Biochemist: The target is flagellar assembly protein H from Clostridia, possibly just one domain of it. Its site is mostly helical and rich in isoleucine, but one glutamine stands out because it sits in a loop. What lies opposite it? Here are the two chains.

Target sequence: MGGKVLELESERLKAEGKAIGRAEGEAIGQARGEAIGQIQGEARLGSLITRLIQDQRTEEIPIVSVDSKRREQLYKEYGL

Starting binder sequence: SVEEIVEKVRELKEELPPGSFSYIAKIVDALIKLYEKYKRGEVDEEKMRMTAEFILAIAEEALRKARQ

Predicted structure:
Amino acid sequence: MGGKVLELESERLKAEGKAIGRAEGEAIGQARGEAIGQIQGEARLGSLITRLIQDQRTEEIPIVSVDSKRREQLYKEYGL
Amino acid sequence: SVEEIVEKVRELKEELPPGSFSYIAKIVDALIKLYEKYKRGEVDEEKMRMTAEFILAIAEEALRKARQ
């Protein structure tokens, strides 16, 4: 029981902390929704995301989901 | 918590139909390996949390589409 209440408070605190960066975060949130739809059909993008996680370059994941130039650069970098 | 997010991602992966979602399974496996490094103190907590939250959103959307 206590874990569920703490979980909800943790999510609320995350939302409040993001309020400061909300103006910049709105583009990232839209990017997540568009990227999620494309990932359904693109094994190549899934492979790129896997590599980014393995290399701990996770800040690139929202960017490559919406920036086709950056995505292609990283495809070349990883030989994908 | 980070652990709870990762656990939820693993659960959602098991609910996905086989076949066309195999790349999601690879992404989740990579997240789990990153989490093991995090437990050893090798990954920044905020980086781990942000990654887990993003992968959770990916898994949730994949499951939503699979049910349509």

Structural biologist: That glutamine is Gln56 of the target. In the starting model, the side chain of the binder's Lys47 hydrogen-bonds to its backbone, and the binder's Leu34 rests against it. Around it, binder helices 2 and 3 cover target residues such as Ile39, Gly46, Ile49, Ile53 and Thr58. Every structure and every outcome we discuss is computed, not measured, so experiments could show something different.

Biochemist: Trial 1 changes helix 3 of the binder. Could you say whether E53M is a favourable change for binding the target?

Structural biologist: Neutral by prediction, neither favourable nor harmful, so the baseline stays. Glu53 only grazes the target's Arg32, and Met53 makes no lasting contact. Little was at stake here, which probably explains the flat result.

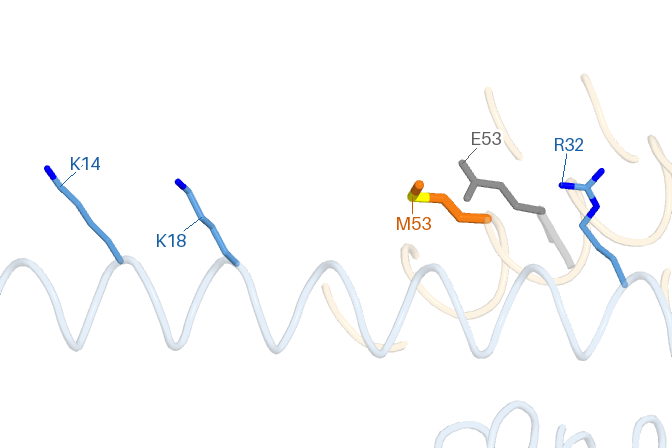
E53M in close-up, with the old side chain gray, the new one orange and target residues Lys14, Lys18 and Arg32 blue. Only one of the repeated predictions is pictured each time, with dashes for its possible hydrogen bonds; the description keeps to bonds found in a majority of the models.

Biochemist: Trial 2 pairs I27M in helix 2 with I58V in helix 3. Verdict on the pair?

Structural biologist: Neutral, as predicted, and neither is kept. Ile27 sits against the target's Gly46 and Ile49; Met27 also reaches Ile39 and Thr50. Val58 keeps Ile58's contacts with Ile36 and Ile39, and its backbone hydrogen-bonds to Gln40. The contacts grow while the outcome doesn't, and they don't say why.

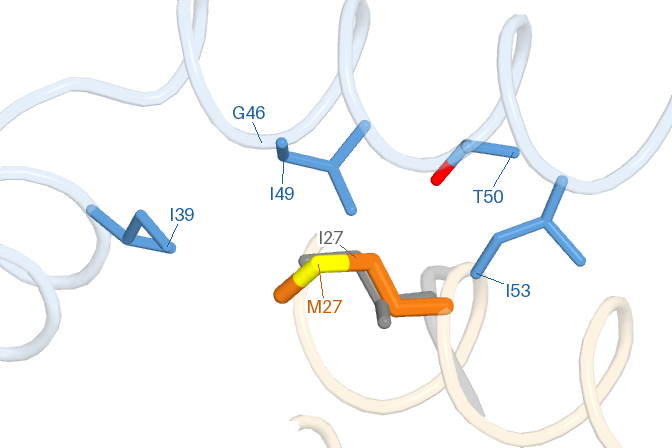
I27M in close-up, with target residues Ile39, Gly46, Ile49, Thr50 and Ile53.

Biochemist: Trial 3 joins E53R to I58V, both in helix 3. Does this pair compromise binding relative to the baseline?

Structural biologist: No, it is predicted to match it, and the baseline is unchanged. Arg53 finds no stable partner on the target. Val58 keeps Ile36 but loses Ile39, and the binder's Ile55 loses Ile53. A positive charge at 53 would not be expected to help near the target's Arg32, since like charges repel.

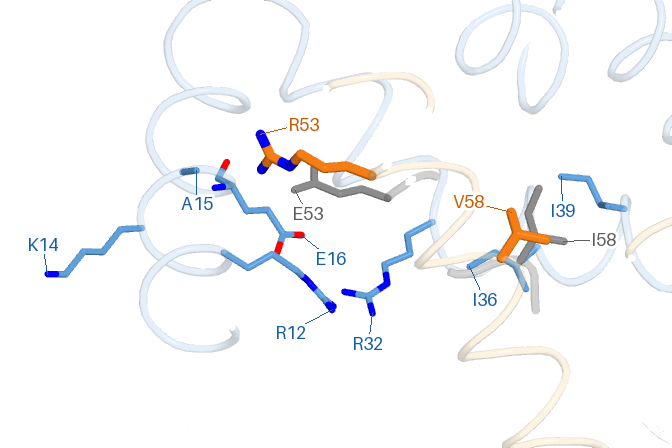
E53R and I58V in close-up, with target residues including Arg32, Ile36 and Ile39.

Biochemist: Trial 4 makes three substitutions: E15Q in helix 1, and T51V and I58K in helix 3. Do they improve complementarity at the interface with the target?

Structural biologist: Yes, predicted binding improves, and all three carry forward. Thr51 hydrogen-bonds to the target's Thr58; Val51 gives that up but keeps touching Thr58 and adds Ile53, a sensible match of oily side chains. Lys58 loses Ile58's contacts, and residue 15 has none before or after. The pose also shifts: Lys26 now hydrogen-bonds to Ser47, and Met50 meets Thr58 and Pro62, while Tyr23 loses Ile39 and Ala43. The trial can't say which substitution matters.

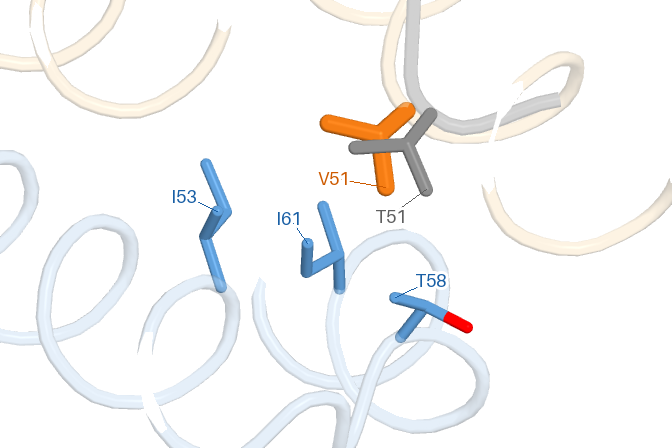
T51V in close-up, with target residues Ile53, Thr58 and Ile61.

Biochemist: Trial 5 puts Y23L in helix 2 together with M50F in helix 3. Is this variant a gain or a loss for binding, in your view?

Structural biologist: Seemingly a loss, by prediction, so neither is kept. Tyr23 lies against the target's Glu42 and Gly46; Leu23 holds Glu42 but swaps Gly46 for Leu45. Phe50 keeps Thr58 and Pro62 and adds Ile61. Leu34 also loses Gln56. Losing the aromatic ring at 23 may be the cost, but this pair alone can't prove it.

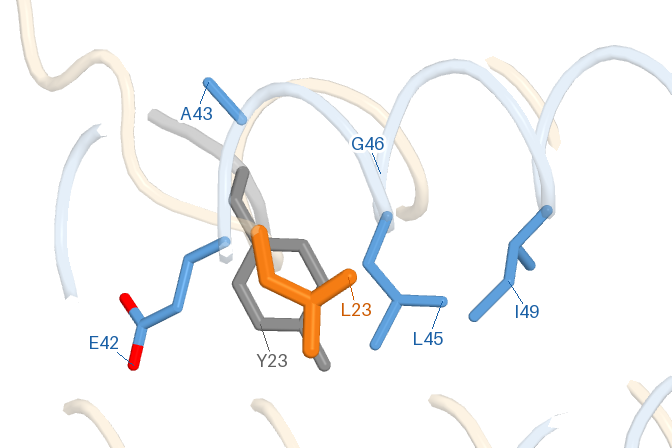
Y23L in close-up, with target residues Glu42, Ala43, Leu45, Gly46 and Ile49.

Biochemist: Trial 6 combines I27Y in helix 2 with K47E and F54I in helix 3. Could you say whether that is favourable?

Structural biologist: No, it is predicted to be strongly unfavourable, and the baseline stands. The model can't place this variant reliably, so its new contacts can't be read. At stake are Ile27 on Gly46 and Ile49, Lys47's side-chain hydrogen bond to the Gln56 backbone, and Phe54 on Ile49 and Ile61. K47E reverses a charge, which may contribute, but the three effects can't be separated.

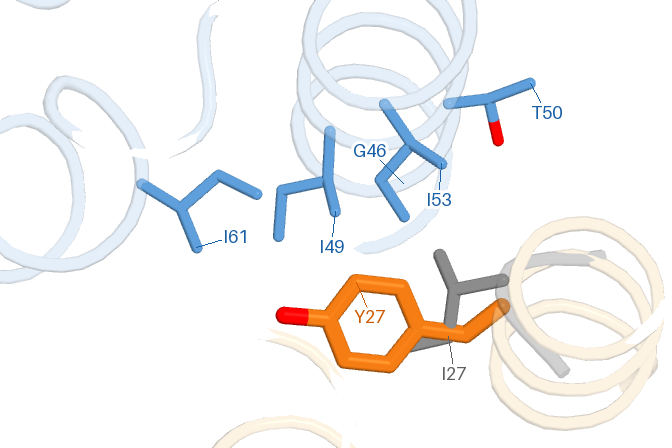
I27Y laid onto the earlier design's pose, with target residues Gly46, Ile49, Thr50, Ile53 and Ile61.

Biochemist: Trial 7 tests M50F by itself, in helix 3. Verdict?

Structural biologist: Neutral, by prediction, and Met50 stays in the baseline. Phe50 keeps Thr58 and Pro62 and adds Ile61, yet the outcome barely moves. This helps with the earlier pair: since M50F is harmless alone, Y23L becomes the likely source of that loss.

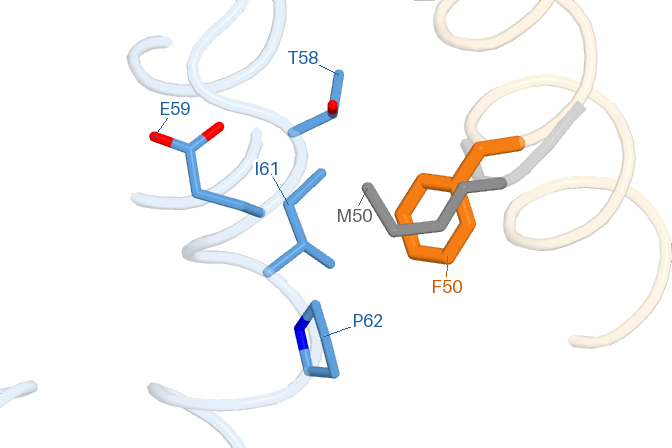
M50F in close-up, with target residues Thr58, Glu59, Ile61 and Pro62.

Biochemist: Trial 8 takes K26H in helix 2 with E42Q and V43S in the binder's loop. Does the trio compromise binding relative to the baseline?

Structural biologist: Yes, the prediction is a large loss, and none is kept. No dependable pose emerges. Before the change, Lys26 hydrogen-bonds to the target's Ser47, while the binder's Glu42 and Val43 only brush Gln56. His is shorter than Lys and may not reach as well, but the blame can't be assigned within the trio.

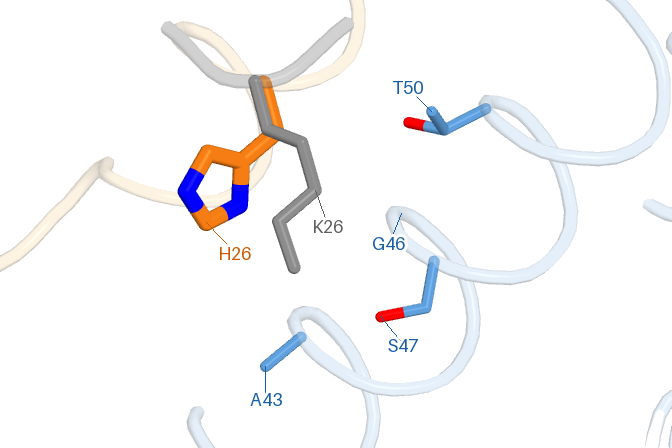
K26H in close-up, with target residues Ala43, Gly46, Ser47 and Thr50.

Biochemist: Trial 9 has Y23M and L34Y in helix 2, plus K65A in helix 3. Do they improve complementarity with the target?

Structural biologist: No, binding is predicted to worsen greatly, and the baseline holds. Again the binder has no trustworthy placement. Tyr23 had Glu42 and Gly46, Leu34 had Ile53 and Gln56, and Lys65 had only a passing touch with the target's Glu42. Met23, like Leu23, lacks the aromatic ring, though here two other changes share the suspicion.

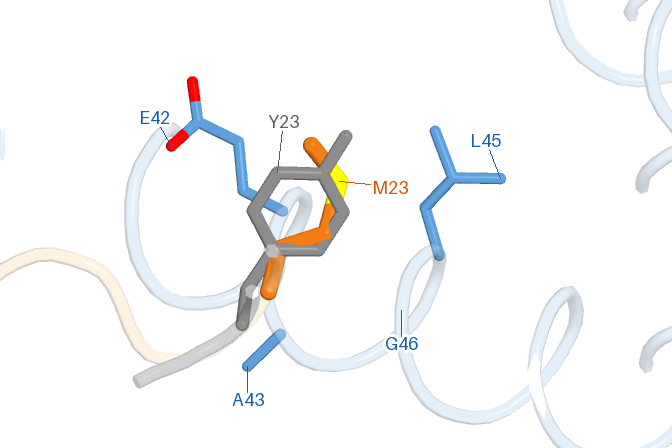
Y23M in close-up, with target residues Glu42, Ala43, Leu45 and Gly46.

Biochemist: Trial 10 brings M50F back, now with I55V, also in helix 3. A gain or a loss?

Structural biologist: Seemingly a gain, by prediction, and both join the baseline. Phe50 again covers Thr58, Ile61 and Pro62. Val55, like Ile55, just grazes Ile53. Lys47 gains contact with Thr58, while Ile27 loses Gly46. M50F was neutral alone, so the benefit comes from I55V or from the combination; the contacts don't settle which.

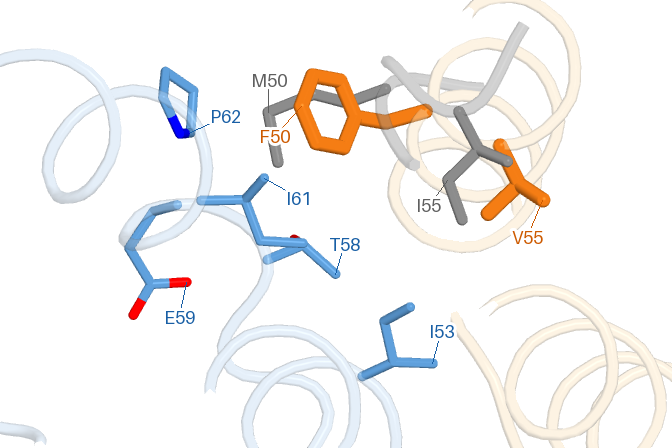
M50F and I55V in close-up, with target residues Ile53, Thr58, Glu59, Ile61 and Pro62.

Biochemist: Trial 11 spreads out: S20P in a loop, I32V in helix 2 and K65R in helix 3. Is the set favourable for binding the target?

Structural biologist: Yes, favourable by prediction, and all three are kept. Pro20 touches Ile39, where Ser20 had no stable contact. Arg65 forms a salt bridge with the target's Glu42, a natural pairing of opposite charges. Residue 32 stays out of contact. Ile27 regains Gly46, while the binder's own Glu42 loses a backbone hydrogen bond to Gln56 and Val43 moves off that residue. The credit remains shared.

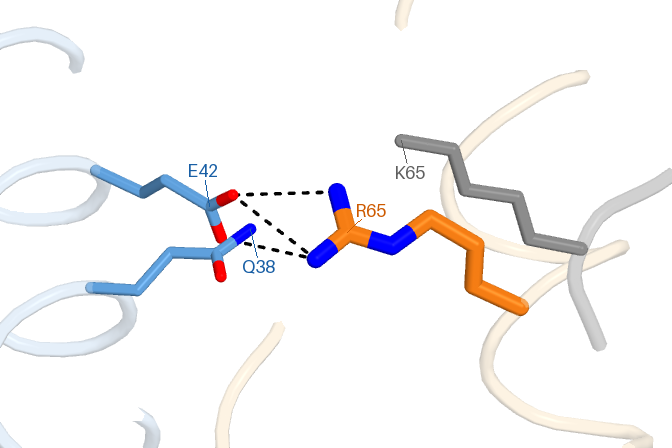
K65R in close-up, with target residues Gln38 and Glu42.

Biochemist: Trial 12 is a single substitution in helix 3, F50I. Verdict?

Structural biologist: Strongly detrimental, by prediction, so Phe50 stays. Phe50 covers Thr58, Ile61 and Pro62; Ile50 only skims Thr58. Lys47 also loses its hydrogen bond to the Gln56 backbone, though Ala30 gains Thr50. Ile is shorter than either Phe or Met, so poorer reach is a likely reason.

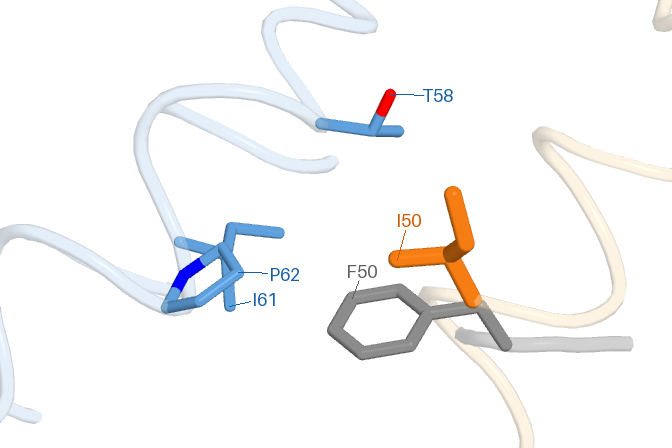
F50I in close-up, with target residues Thr58, Ile61 and Pro62.

Biochemist: Trial 13 keeps F50I and adds K26A in helix 2 and K47I in helix 3. Does this compromise binding relative to the baseline?

Structural biologist: Yes, badly, according to the prediction, and nothing is carried forward. The model offers no reliable pose. F50I is enough to expect a large loss, so the trial says little about the others. Lys26 had only a light touch on Thr50 by now, while Lys47 had both the Gln56 backbone and Thr58.

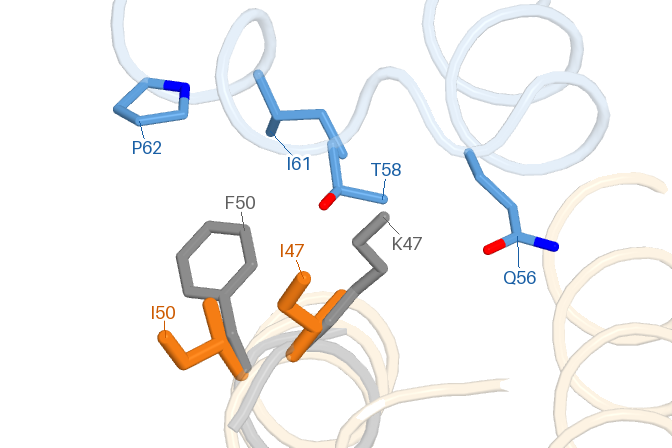
K47I and F50I laid onto the earlier design's pose, with target residues Gln56, Thr58, Ile61 and Pro62.

Biochemist: Trial 14 combines P20V in the loop, L31V in helix 2 and K47N in helix 3. Do they improve complementarity?

Structural biologist: No, predicted binding worsens greatly, and the baseline is untouched. The variant can't be docked with confidence. Pro20's contact with Ile39 and Lys47's with Gln56 and Thr58 were at risk; Leu31 merely brushed Ile53. Asn is shorter than Lys and uncharged, a plausible handicap, but not one this trio isolates.

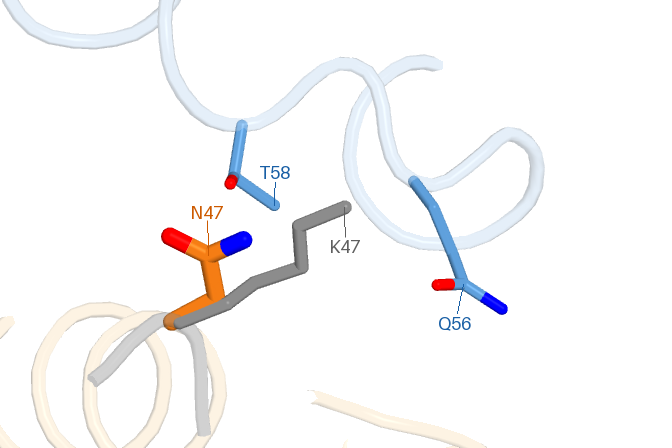
K47N laid onto the earlier design's pose, with target residues Gln56 and Thr58.

Biochemist: Trial 15 sets L34A in helix 2 beside E42R in the binder's loop. A gain or a loss?

Structural biologist: Seemingly a heavy loss, by prediction, and neither is kept. Leu34 rests on Ile53 and Gln56; Ala34 scarcely meets Ile53. Arg42 has no lasting contact, where the binder's Glu42 had a faint one with Gln56. Ile27 loses Ile49, and Lys47 loses both its partners. Ala's small size probably leaves a gap at 34, though E42R may share the blame.

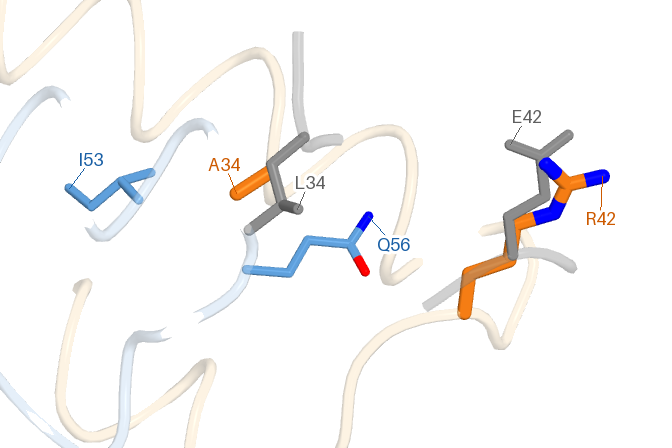
L34A and E42R in close-up, with target residues Ile53 and Gln56.

Biochemist: Trial 16 stays within helix 2: Y23N, I27L and A30F. Could you say whether they are favourable together?

Structural biologist: No, very unfavourable by prediction, and the baseline remains. There is no pose firm enough to interpret. Tyr23 had Glu42, Ala43 and Gly46, Ile27 had Gly46 and Ile49, and Ala30 had Ile53. Phe is far bulkier than Ala and may not fit at 30, but all three contact positions changed at once.

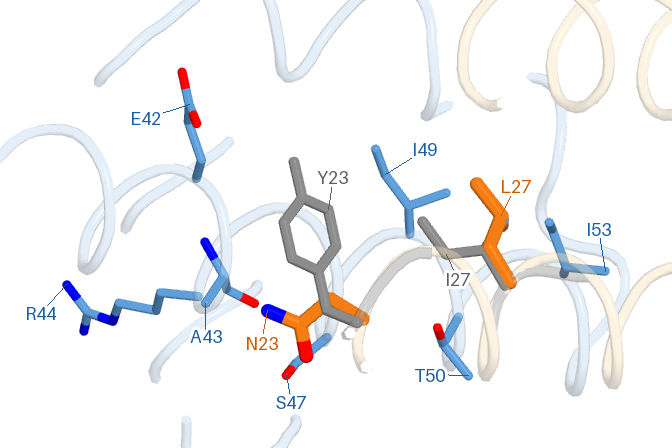
Y23N and I27L laid onto the earlier design's pose, with target residues including Glu42, Ala43, Ile49 and Ile53.

Biochemist: Trial 17 returns to P20V in the loop, with Y23Q and K37Q in helix 2. Verdict?

Structural biologist: Strongly detrimental, as predicted, so all three are dropped. The binder settles in a different pose. Val20 loses Ile39, and Gln23 trades Tyr23's contacts for a side-chain hydrogen bond to the Ile53 backbone. Residue 37 moves from grazing Gln54 and Gln56 to grazing Pro62 and Val66. Gln lacks Tyr's ring, which may matter, but the trio shares the result.

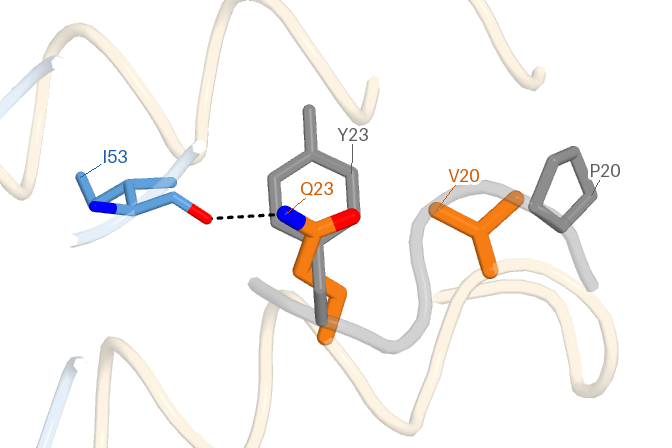
Y23Q and P20V, with the old binder laid onto the new pose, and target residue Ile53.

Biochemist: Trial 18 is E42D alone, in the binder's loop. Does it compromise binding relative to the baseline?

Structural biologist: No, it is predicted to match it, and Glu42 stays. Asp42 brushes the target's Gln56 just as Glu42 does. The negative charge is kept and the contact is slight either way, so a flat result is reasonable.

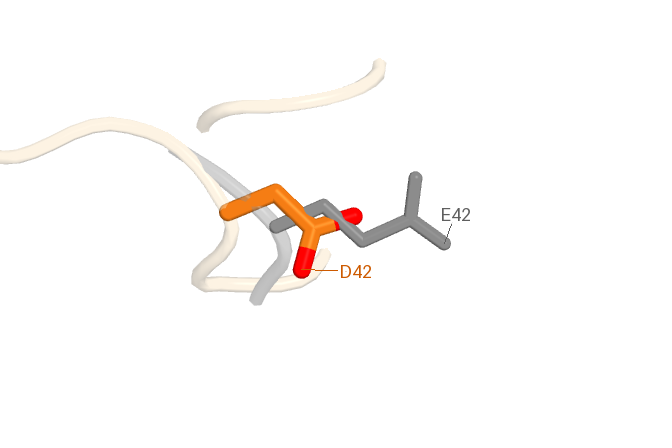
E42D in close-up, where no target residue is close enough to be drawn.

Biochemist: Trial 19 tries I27M again in helix 2, this time alone. Does it improve complementarity at the interface?

Structural biologist: Yes, predicted binding improves, and Met27 enters the baseline. The contacts don't explain it: Met27 meets Gly46 and Ile49 exactly as Ile27 did, while Lys47 loses Gln56 and Thr58, and Phe50 loses Thr58. I27M was part of a neutral pair on the starting design, so its effect may depend on the surrounding sequence.

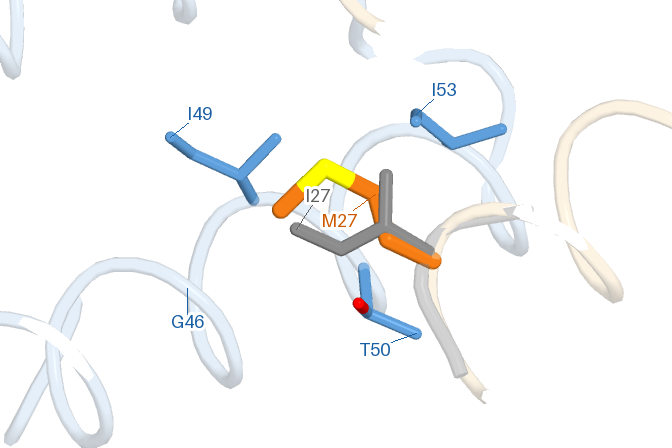
I27M in close-up, with target residues Gly46, Ile49, Thr50 and Ile53.

Biochemist: So which sequence comes out on top?

Structural biologist: The baseline with Met27 is the best overall, and it is predicted to be far better than the start. It carries E15Q, S20P, I27M, I32V, M50F, T51V, I55V, I58K and K65R.

Final binder sequence: SVEEIVEKVRELKEQLPPGPFSYIAKMVDALVKLYEKYKRGEVDEEKMRFVAEFVLAKAEEALRRARQ

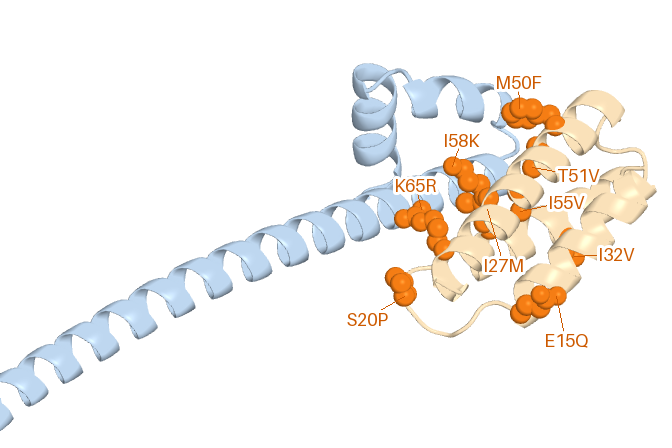
The whole final complex, with the target pale blue, the binder pale orange and the side chains that differ from the start shown as orange spheres.

Biochemist: What does this target want from a binder?

Structural biologist: The predictions favor an oily face on helices 2 and 3, laid along the target's isoleucines. Tyr23 covers Glu42, Ala43 and Gly46, and every replacement tried there sits in a losing variant; the case against Leu is the clearest. Position 27 wants a flexible or branched oily side chain, with Met preferred in the final setting. Leu34 meets Ile53 and Gln56, and Ala30 meets Ile53; changes at either appear only in losing combinations.

On helix 3, position 50 needs reach: Phe or Met serves, Ile does not. Val51 suits Ile53 and Thr58, and Phe54 suits Ile49 and Ile61, though neither was tested alone.

At the edges, Pro20 against Ile39 and Arg65 paired with the target's Glu42 look useful, but they arrived together. Lys47 is less certain. Its replacements all fell in losing combinations, yet the final model does without its contacts.

What to avoid, then, is trimming the large side chains at 23, 34 and 50, or changing several contact positions at once. Rim positions such as 53 tolerate change but offer little. And a longer list of contacts is no guarantee of a better prediction.